Q: Which residue stands out at this site on the YCII-related domain-containing protein from Jiulongibacter sediminis, and how does the nanobody meet it?

The target sequence is: MPQYVITAHDFKDKNALKRRTEARPDHLEKAKELKDKGNFVKSAALLDENQNMNGSVMLMDFESEEELQQWLKSEPYILQKVWDKVDIAEAKIATL

The starting nanobody is: QVQLVESGGGSVQAGGSLRLSCAASGSTSRIFVMGWFRQAPGKEREGVAALNVVTGTTYYADSVKGRFTVSLDNAKNTVYLQMNSLKPEDTALYYCAADTTPRGSDALGLDYKYWGQGTQVTVSA

This is the structural model for those sequences.
């Protein structure tokens, strides 16, 4: 099953962190649903020099790019304009 | 695979308007962002406008802000570029492009995954 590293960068406007904070409950709920389906491995919030969240890294399992695209289009951080840019790389996640 | 076909190019006098269309077909559910690019004779291709088809967020080059508007017709899988107050320096071959992830501030960058063949716009002084 293909694995992916998703790197997302937040909008940089003055309200971006507020939008992230407001969307986070929905984001975590979606992540929990994905975990229950076996699609979620791990994630981390990226921090700026002031320790504010300004991005995300997500390690994900999807059976196809189509399944990944379906998730991304429904992701609360996309719909509520938290993530501005998203890079996707196919990956092999180490197990240690 | 995604196929893109531009239309609506032509000749117009300075101050005039044109509307370009870009019809997408194939695996269009994969499209996240669509952009308009242009290449004038002897110049490098440059980004003009782009639209995130999921959020509706738009991006414009400074040279076209206030004159050009990008929009989407979801029912037709078609993106438009309304070009008003055209100037001779807008003369170029205009391309439609599509990508499968949000690009943010890089929405006017050239490394899009899918490209159309282009449509010519000529603006006479």
């Amino acid at each position: 099953m293909p694995q992916y590293v998703i790197t997302a960068h937040d909008f940089k406007d003055k309200n971006a962190l507020k939008r992230r904070t407001e969307a986070r409950p929905d984001h975590l709920e979606k992540a929990k649903e994905l975990k229950d389906k076996g699609n979620f491995v791990k994630s981390a919030a990226l921090l700026d020099e002031n320790q504010n969240m300004n991005g995300s890294v997500m390690l994900m399992d999807f059976e196809s790019e189509e399944e990944l695209q379906q998730w991304l289009k429904s992701e609360p951080y996309i719909l509520q304009k938290v993530w501005d840019k998203v890079d996707i790389a196919e990956a092999k996640i180490a197990t240690l | 695979q995604v196929q893109l076909v531009e239309s609506g190019g032509g000749s117009v006098q300075a101050g005039g308007s044109l509307r370009l269309s870009c019809a997408a077909s194939g695996s269009t559910s994969r499209i996240f962002v669509m952009g308009w690019f242009r290449q004038a004779p002897g110049k490098e291709r440059e980004g003009v406008a782009a639209l995130n088809v999921v959020t509706g967020t738009t991006y414009y080059a400074d040279s076209v802000k206030g004159r050009f508007t990008v929009s989407l017709d979801n029912a037709k899988n078609t993106v438009y570029l309304q070009m008003n107050s055209l100037k001779p320096e807008d003369t170029a071959l205009y391309y439609c492009a599509a990508d499968t992830t949000p690009r943010g501030s890089d929405a006017l960058g050239l490394d899009y995954k899918y490209w159309g063949q282009g449509t010519q716009v000529t603006v006479s002084a």

A: Target Lys73, on a helix, hydrogen-bonds to the binder's CDR1 backbone and lies against side chains from CDR1 and CDR2. CDR3 pairs its backbone with a target strand at Asp84 and Val86. All structures and binding outcomes here are computed, not measured. Numbering is sequential along each chain, not by an antibody scheme.

Q: What do S29V in CDR1 and V54A in CDR2 do?

A: Together they are predicted to diminish binding greatly. Binder Val29 keeps the backbone hydrogen bond to target Lys73, but Ala54 loses valine's packing there and only grazes target Leu79. Binder Tyr59 also loses its hydrogen bond to target Asp84.

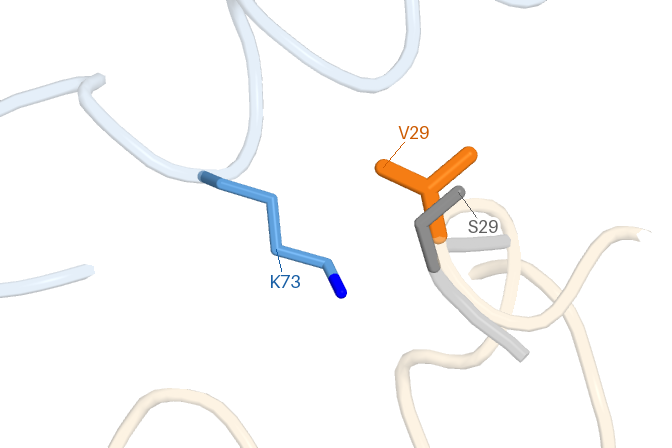
S29V beside target Lys73, with the old side chain gray, the new one orange and target residues blue. Dashes in these pictures mark polar contacts in a single prediction; the discussion ignores those that don't recur across predictions.

Q: How about T100H and K113S in CDR3?

A: Predicted binding is essentially unchanged, so the parent sequence stays. Binder His100 keeps the backbone hydrogen bond to target Gln69, and Ser113 gives up only a marginal contact with target Glu65.

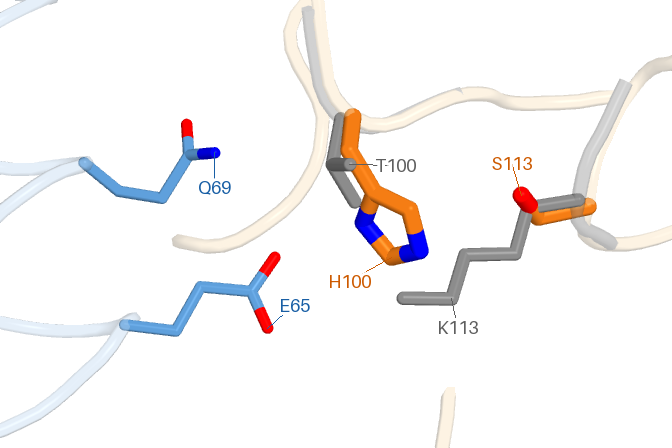
T100H and K113S, with target Glu65 and Gln69.

Q: And P102E, in the same loop?

A: This candidate underperforms badly in silico. Like proline, glutamate pairs its backbone with target Val86 and rests against it. Despite gains elsewhere, binder Thr55, Tyr59 and Thr101 lose contacts with target Ile78, Asp84 and Ile88, respectively. A flexible, charged residue may suit this nonpolar spot poorly.

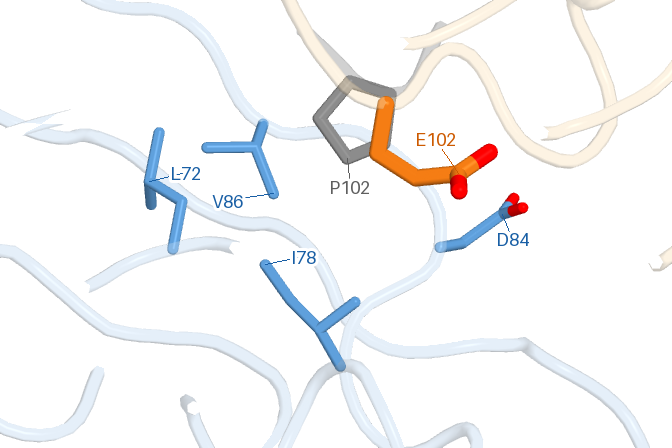
P102E among target Leu72, Ile78, Asp84 and Val86.

Q: What happens with S29I and F32S in CDR1?

A: The pair is predicted to diminish binding sharply. In the parent sequence, Ser29 hydrogen-bonds to target Lys73, and Phe32 covers target Leu72, Lys73 and Ile78. The candidate cannot be placed reliably, so the missing ring is only a possible cause.

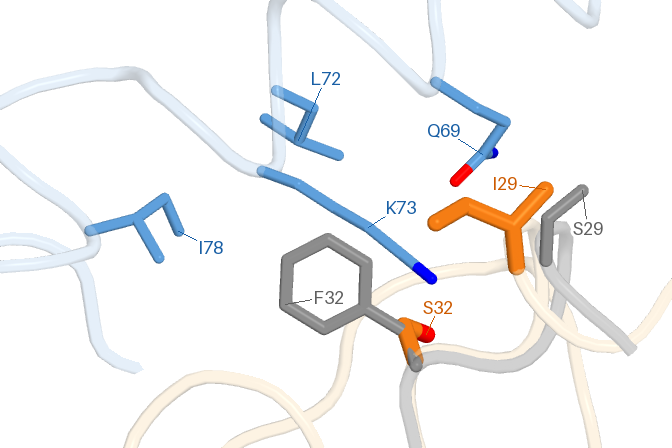
F32S and S29I laid onto the parent pose, with target Gln69, Leu72, Lys73 and Ile78.

Q: What does P102W do?

A: It underperforms in silico. Tryptophan keeps proline's contacts with target Val86 and also reaches Leu72 and Ile78, but the binder shifts and CDR1 loses its hydrogen bonds and packing with target Lys73. The bulky ring may compete for the surface that binder Phe32 uses.

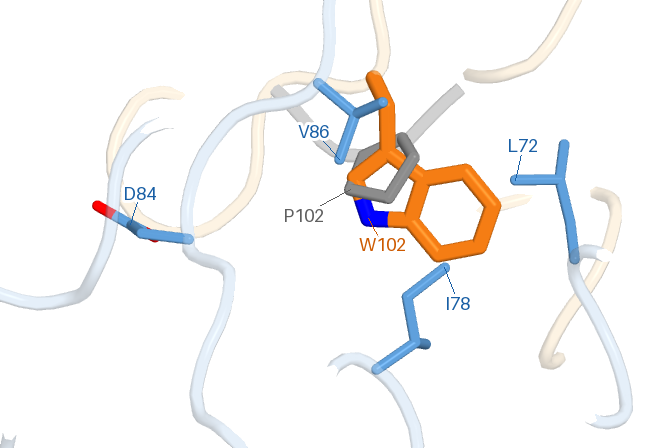
P102W with target Leu72, Ile78, Asp84 and Val86.

Q: How does I31L in CDR1 fare?

A: It comes out about level in silico and is not kept. Both residues hydrogen-bond to target Lys73 through the backbone, which probably leaves the side chain some freedom.

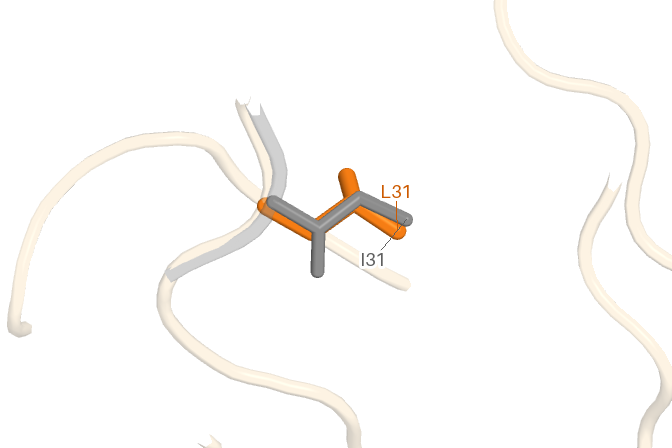
I31L, with no target residue close enough to be drawn.

Q: And I31V together with S105N in CDR3?

A: Predicted binding hardly moves, and the parent sequence stands. Binder Val31 retains the backbone bond to target Lys73. Binder Ser105 only brushes target Asp84, and asparagine adds just a faint contact with target Lys12.

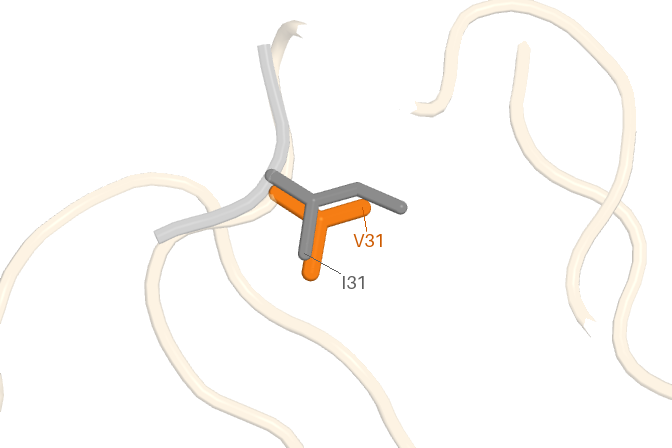
I31V, with no target residue near enough to appear.

Q: What comes of R103D in CDR3?

A: This substitution is predicted to diminish binding severely. Binder Arg103 makes only glancing contact with target Asp84 and Lys85, and the candidate has no dependable placement, so contacts do not explain the result. Repulsion from target Asp84 and Asp87 is one possibility.

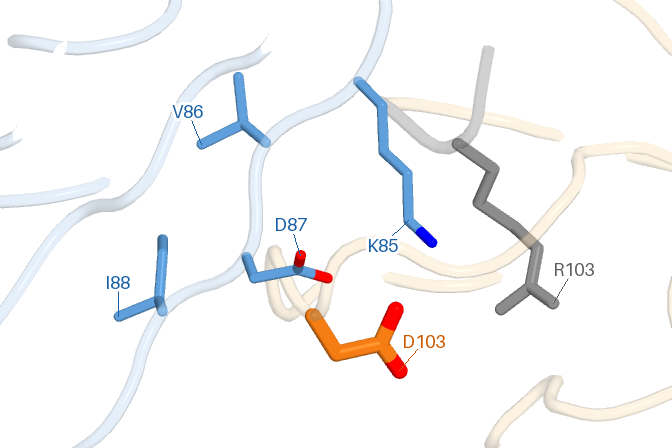
R103D laid onto the parent pose, with target Lys85, Val86, Asp87 and Ile88.

Q: What about F32I by itself?

A: It underperforms by a wide margin in silico. Phenylalanine spans target Leu72, Lys73 and Ile78, whereas the isoleucine candidate finds no trustworthy binding position. Being hydrophobic seems insufficient here, and the patch may need a broad, flat ring.

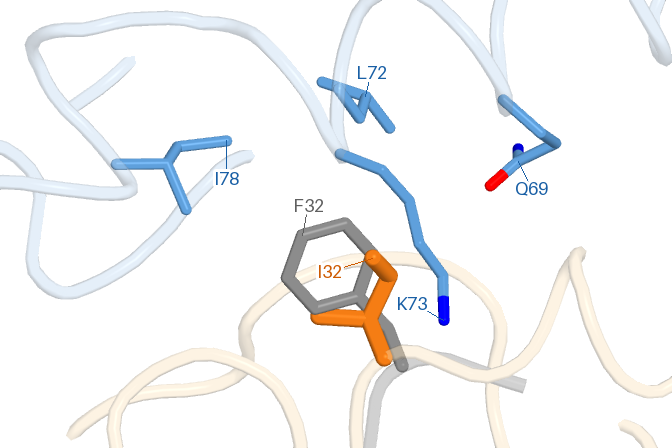
F32I with target Gln69, Leu72, Lys73 and Ile78.

Q: How do I31Y in CDR1 and T101F in CDR3 fare?

A: They are predicted to boost binding, and this candidate becomes the parent sequence. Binder Thr101 touches target Ile88 and hydrogen-bonds to the Val86 backbone. Phenylalanine gives up that bond but lies against target Glu65, Leu68, Gln69, Leu72 and Ile88, plausibly filling a largely nonpolar space between helix and strand. Binder Tyr31 loses the backbone bond to target Lys73 in this model, while Arg30 and Phe32 gain contacts with target Gln69. Neither substitution is tested alone.

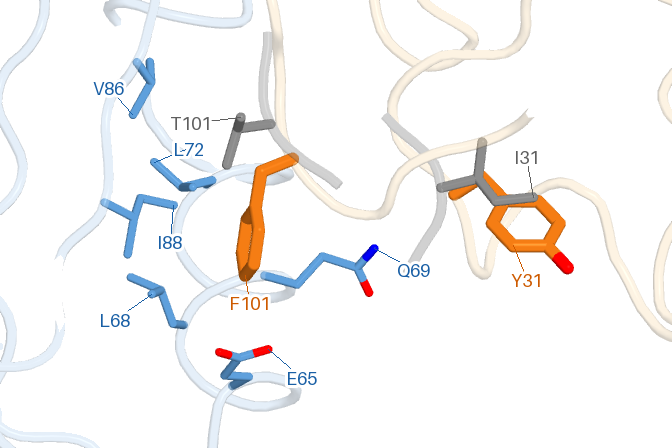
T101F and I31Y, with target Glu65, Leu68, Gln69, Leu72, Val86 and Ile88.

Q: What follows from G104H and S105T in CDR3?

A: The candidate heavily underperforms the new parent sequence in silico. Both positions lose their backbone hydrogen bonds to target Asp84, and binder Asp106 stops packing against target Lys85. Glycine may allow a close approach or backbone shape that histidine cannot, though threonine could contribute too.

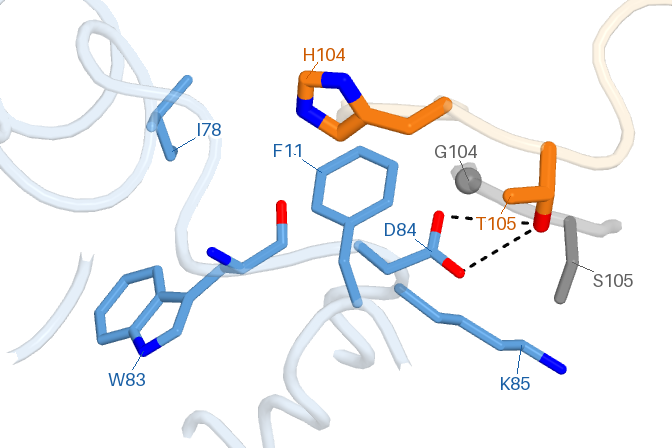
G104H and S105T, with target Phe11, Ile78, Trp83, Asp84 and Lys85.

Q: And T55N in CDR2?

A: It outperforms in silico and is carried forward. Threonine simply rests on target Ile78, while asparagine hydrogen-bonds to that residue's backbone and lies against target Lys81. Binder Thr57 also gains contact with target Phe11. The amide appears well suited to reaching an available backbone group.

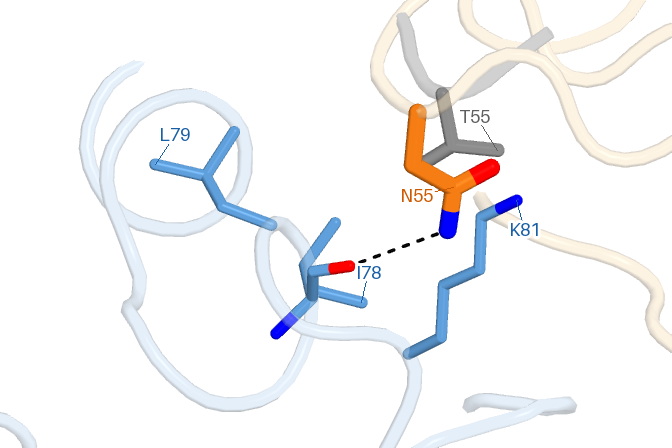
T55N with target Ile78, Leu79 and Lys81.

Q: What do S29Y and Y31I do in CDR1?

A: The pair is predicted to boost binding, and both enter the parent sequence. Binder Tyr29 keeps the backbone bond to target Lys73 and trades one to Gln69 for packing against Glu66 and Gln69. Binder position 31, now isoleucine again, bonds to target Lys73 both before and after in this comparison. The ring's cover of the helix may outweigh contacts lost by binder Arg30, Ser105 and Asp106, but the two effects are not separated.

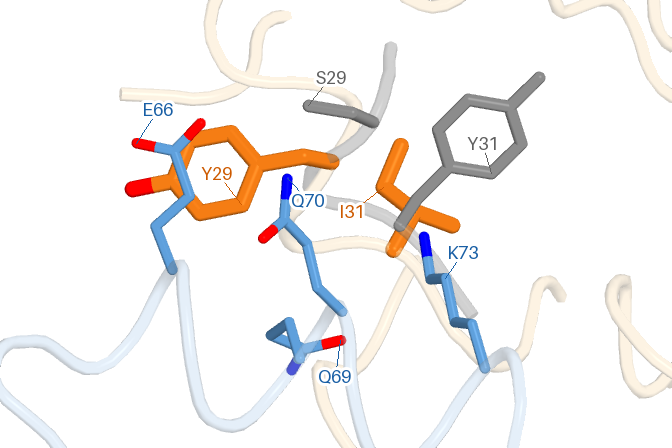
S29Y and Y31I, with target Glu66, Gln69, Gln70 and Lys73.

Q: How about F101Y with P102F in CDR3?

A: They are predicted to diminish binding steeply. Binder Tyr101 touches target Val86 instead of Leu68, Leu72 and Ile88, while binder Phe102 keeps proline's contacts and spreads onto target Leu72 and Ile78. The nanobody shifts and CDR1 loses its backbone bonds to target Lys73. The resemblance to P102W suggests that bulk at position 102 contributes.

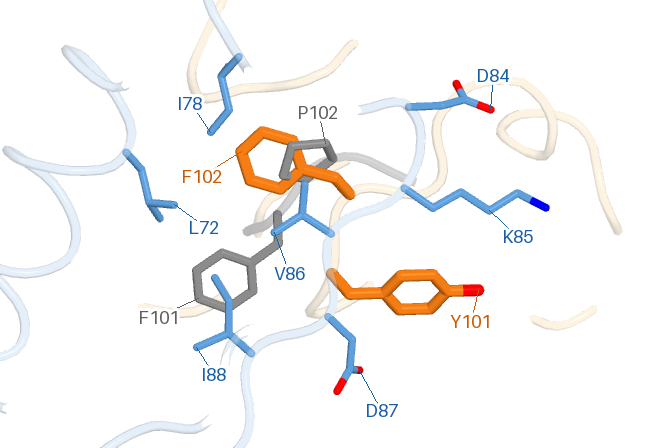
P102F and F101Y, with target residues including Leu72, Ile78, Val86 and Ile88.

Q: What happens with Y29Q and F32E in CDR1?

A: In silico, this candidate underperforms drastically. Binder Gln29 hydrogen-bonds to target Glu66 but loses tyrosine's packing and the backbone bond to target Lys73. Binder Glu32 forms a salt bridge with that lysine yet no longer covers target Leu72 and Ile78. The new polar contacts apparently cannot replace the rings.

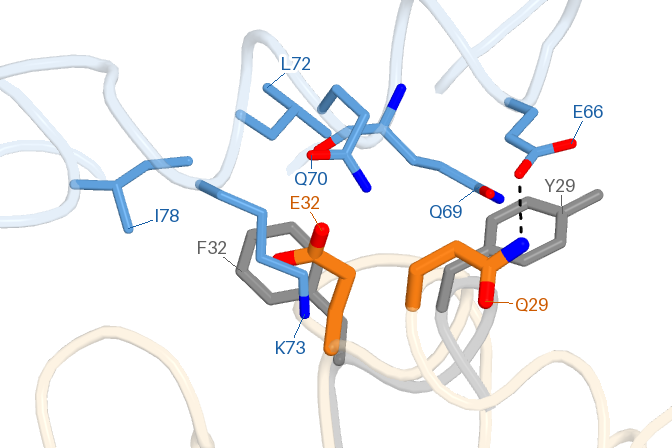
F32E and Y29Q, with target residues including Glu66, Gln69, Leu72, Lys73 and Ile78.

Q: And N55T in CDR2?

A: The reversal is predicted to diminish binding, so asparagine stays. Threonine returns to resting on target Ile78, without the backbone bond or the Lys81 contact. Binder Val54 and Thr57 also lose packing with target Ile78 and Phe11, respectively. This supports the amide's value in a second sequence background.

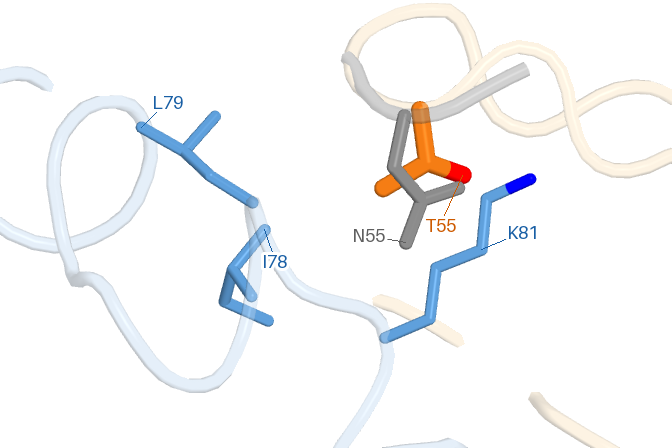
N55T with target Ile78, Leu79 and Lys81.

Q: Which design comes out best overall?

A: The one carrying S29Y, T55N and T101F, which far outperforms the starting nanobody in silico and has a confidently predicted interface.

Its sequence is: QVQLVESGGGSVQAGGSLRLSCAASGSTYRIFVMGWFRQAPGKEREGVAALNVVNGTTYYADSVKGRFTVSLDNAKNTVYLQMNSLKPEDTALYYCAADTFPRGSDALGLDYKYWGQGTQVTVSA

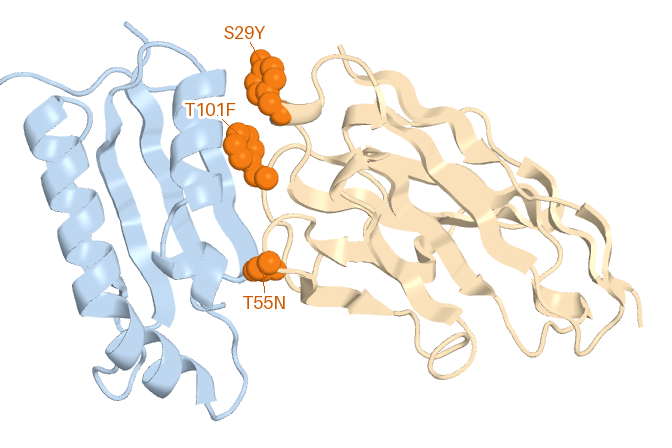
The whole final complex, with the target pale blue, the binder pale orange and side chains that differ from the start as orange spheres.

Q: What does this target want from a binder?

A: The predictions favor aromatic cover of its nonpolar surface: binder Phe32 on target Leu72, Lys73 and Ile78, and binder Phe101 on target Leu68, Leu72 and Ile88. Binder Tyr29 adds a ring against target Glu66 and Gln69, though support for Tyr29 and Phe101 comes only from paired substitutions. At binder position 55, they favor an amide that reaches the target Ile78 backbone.

The favored design also keeps backbone bonds from CDR1 to target Lys73, and from compact Pro102 and Gly104 to the target strand. Binder Arg30 and Asp106 form salt bridges with target Glu65 and Lys85, although neither is varied. Binder position 31 tolerates several hydrophobic side chains.

For the binder, the predictions argue against removing the ring at 32, placing acids at 102 or 103, and putting large rings at 102. Less certainly, they disfavor shrinking Val54 or enlarging Gly104.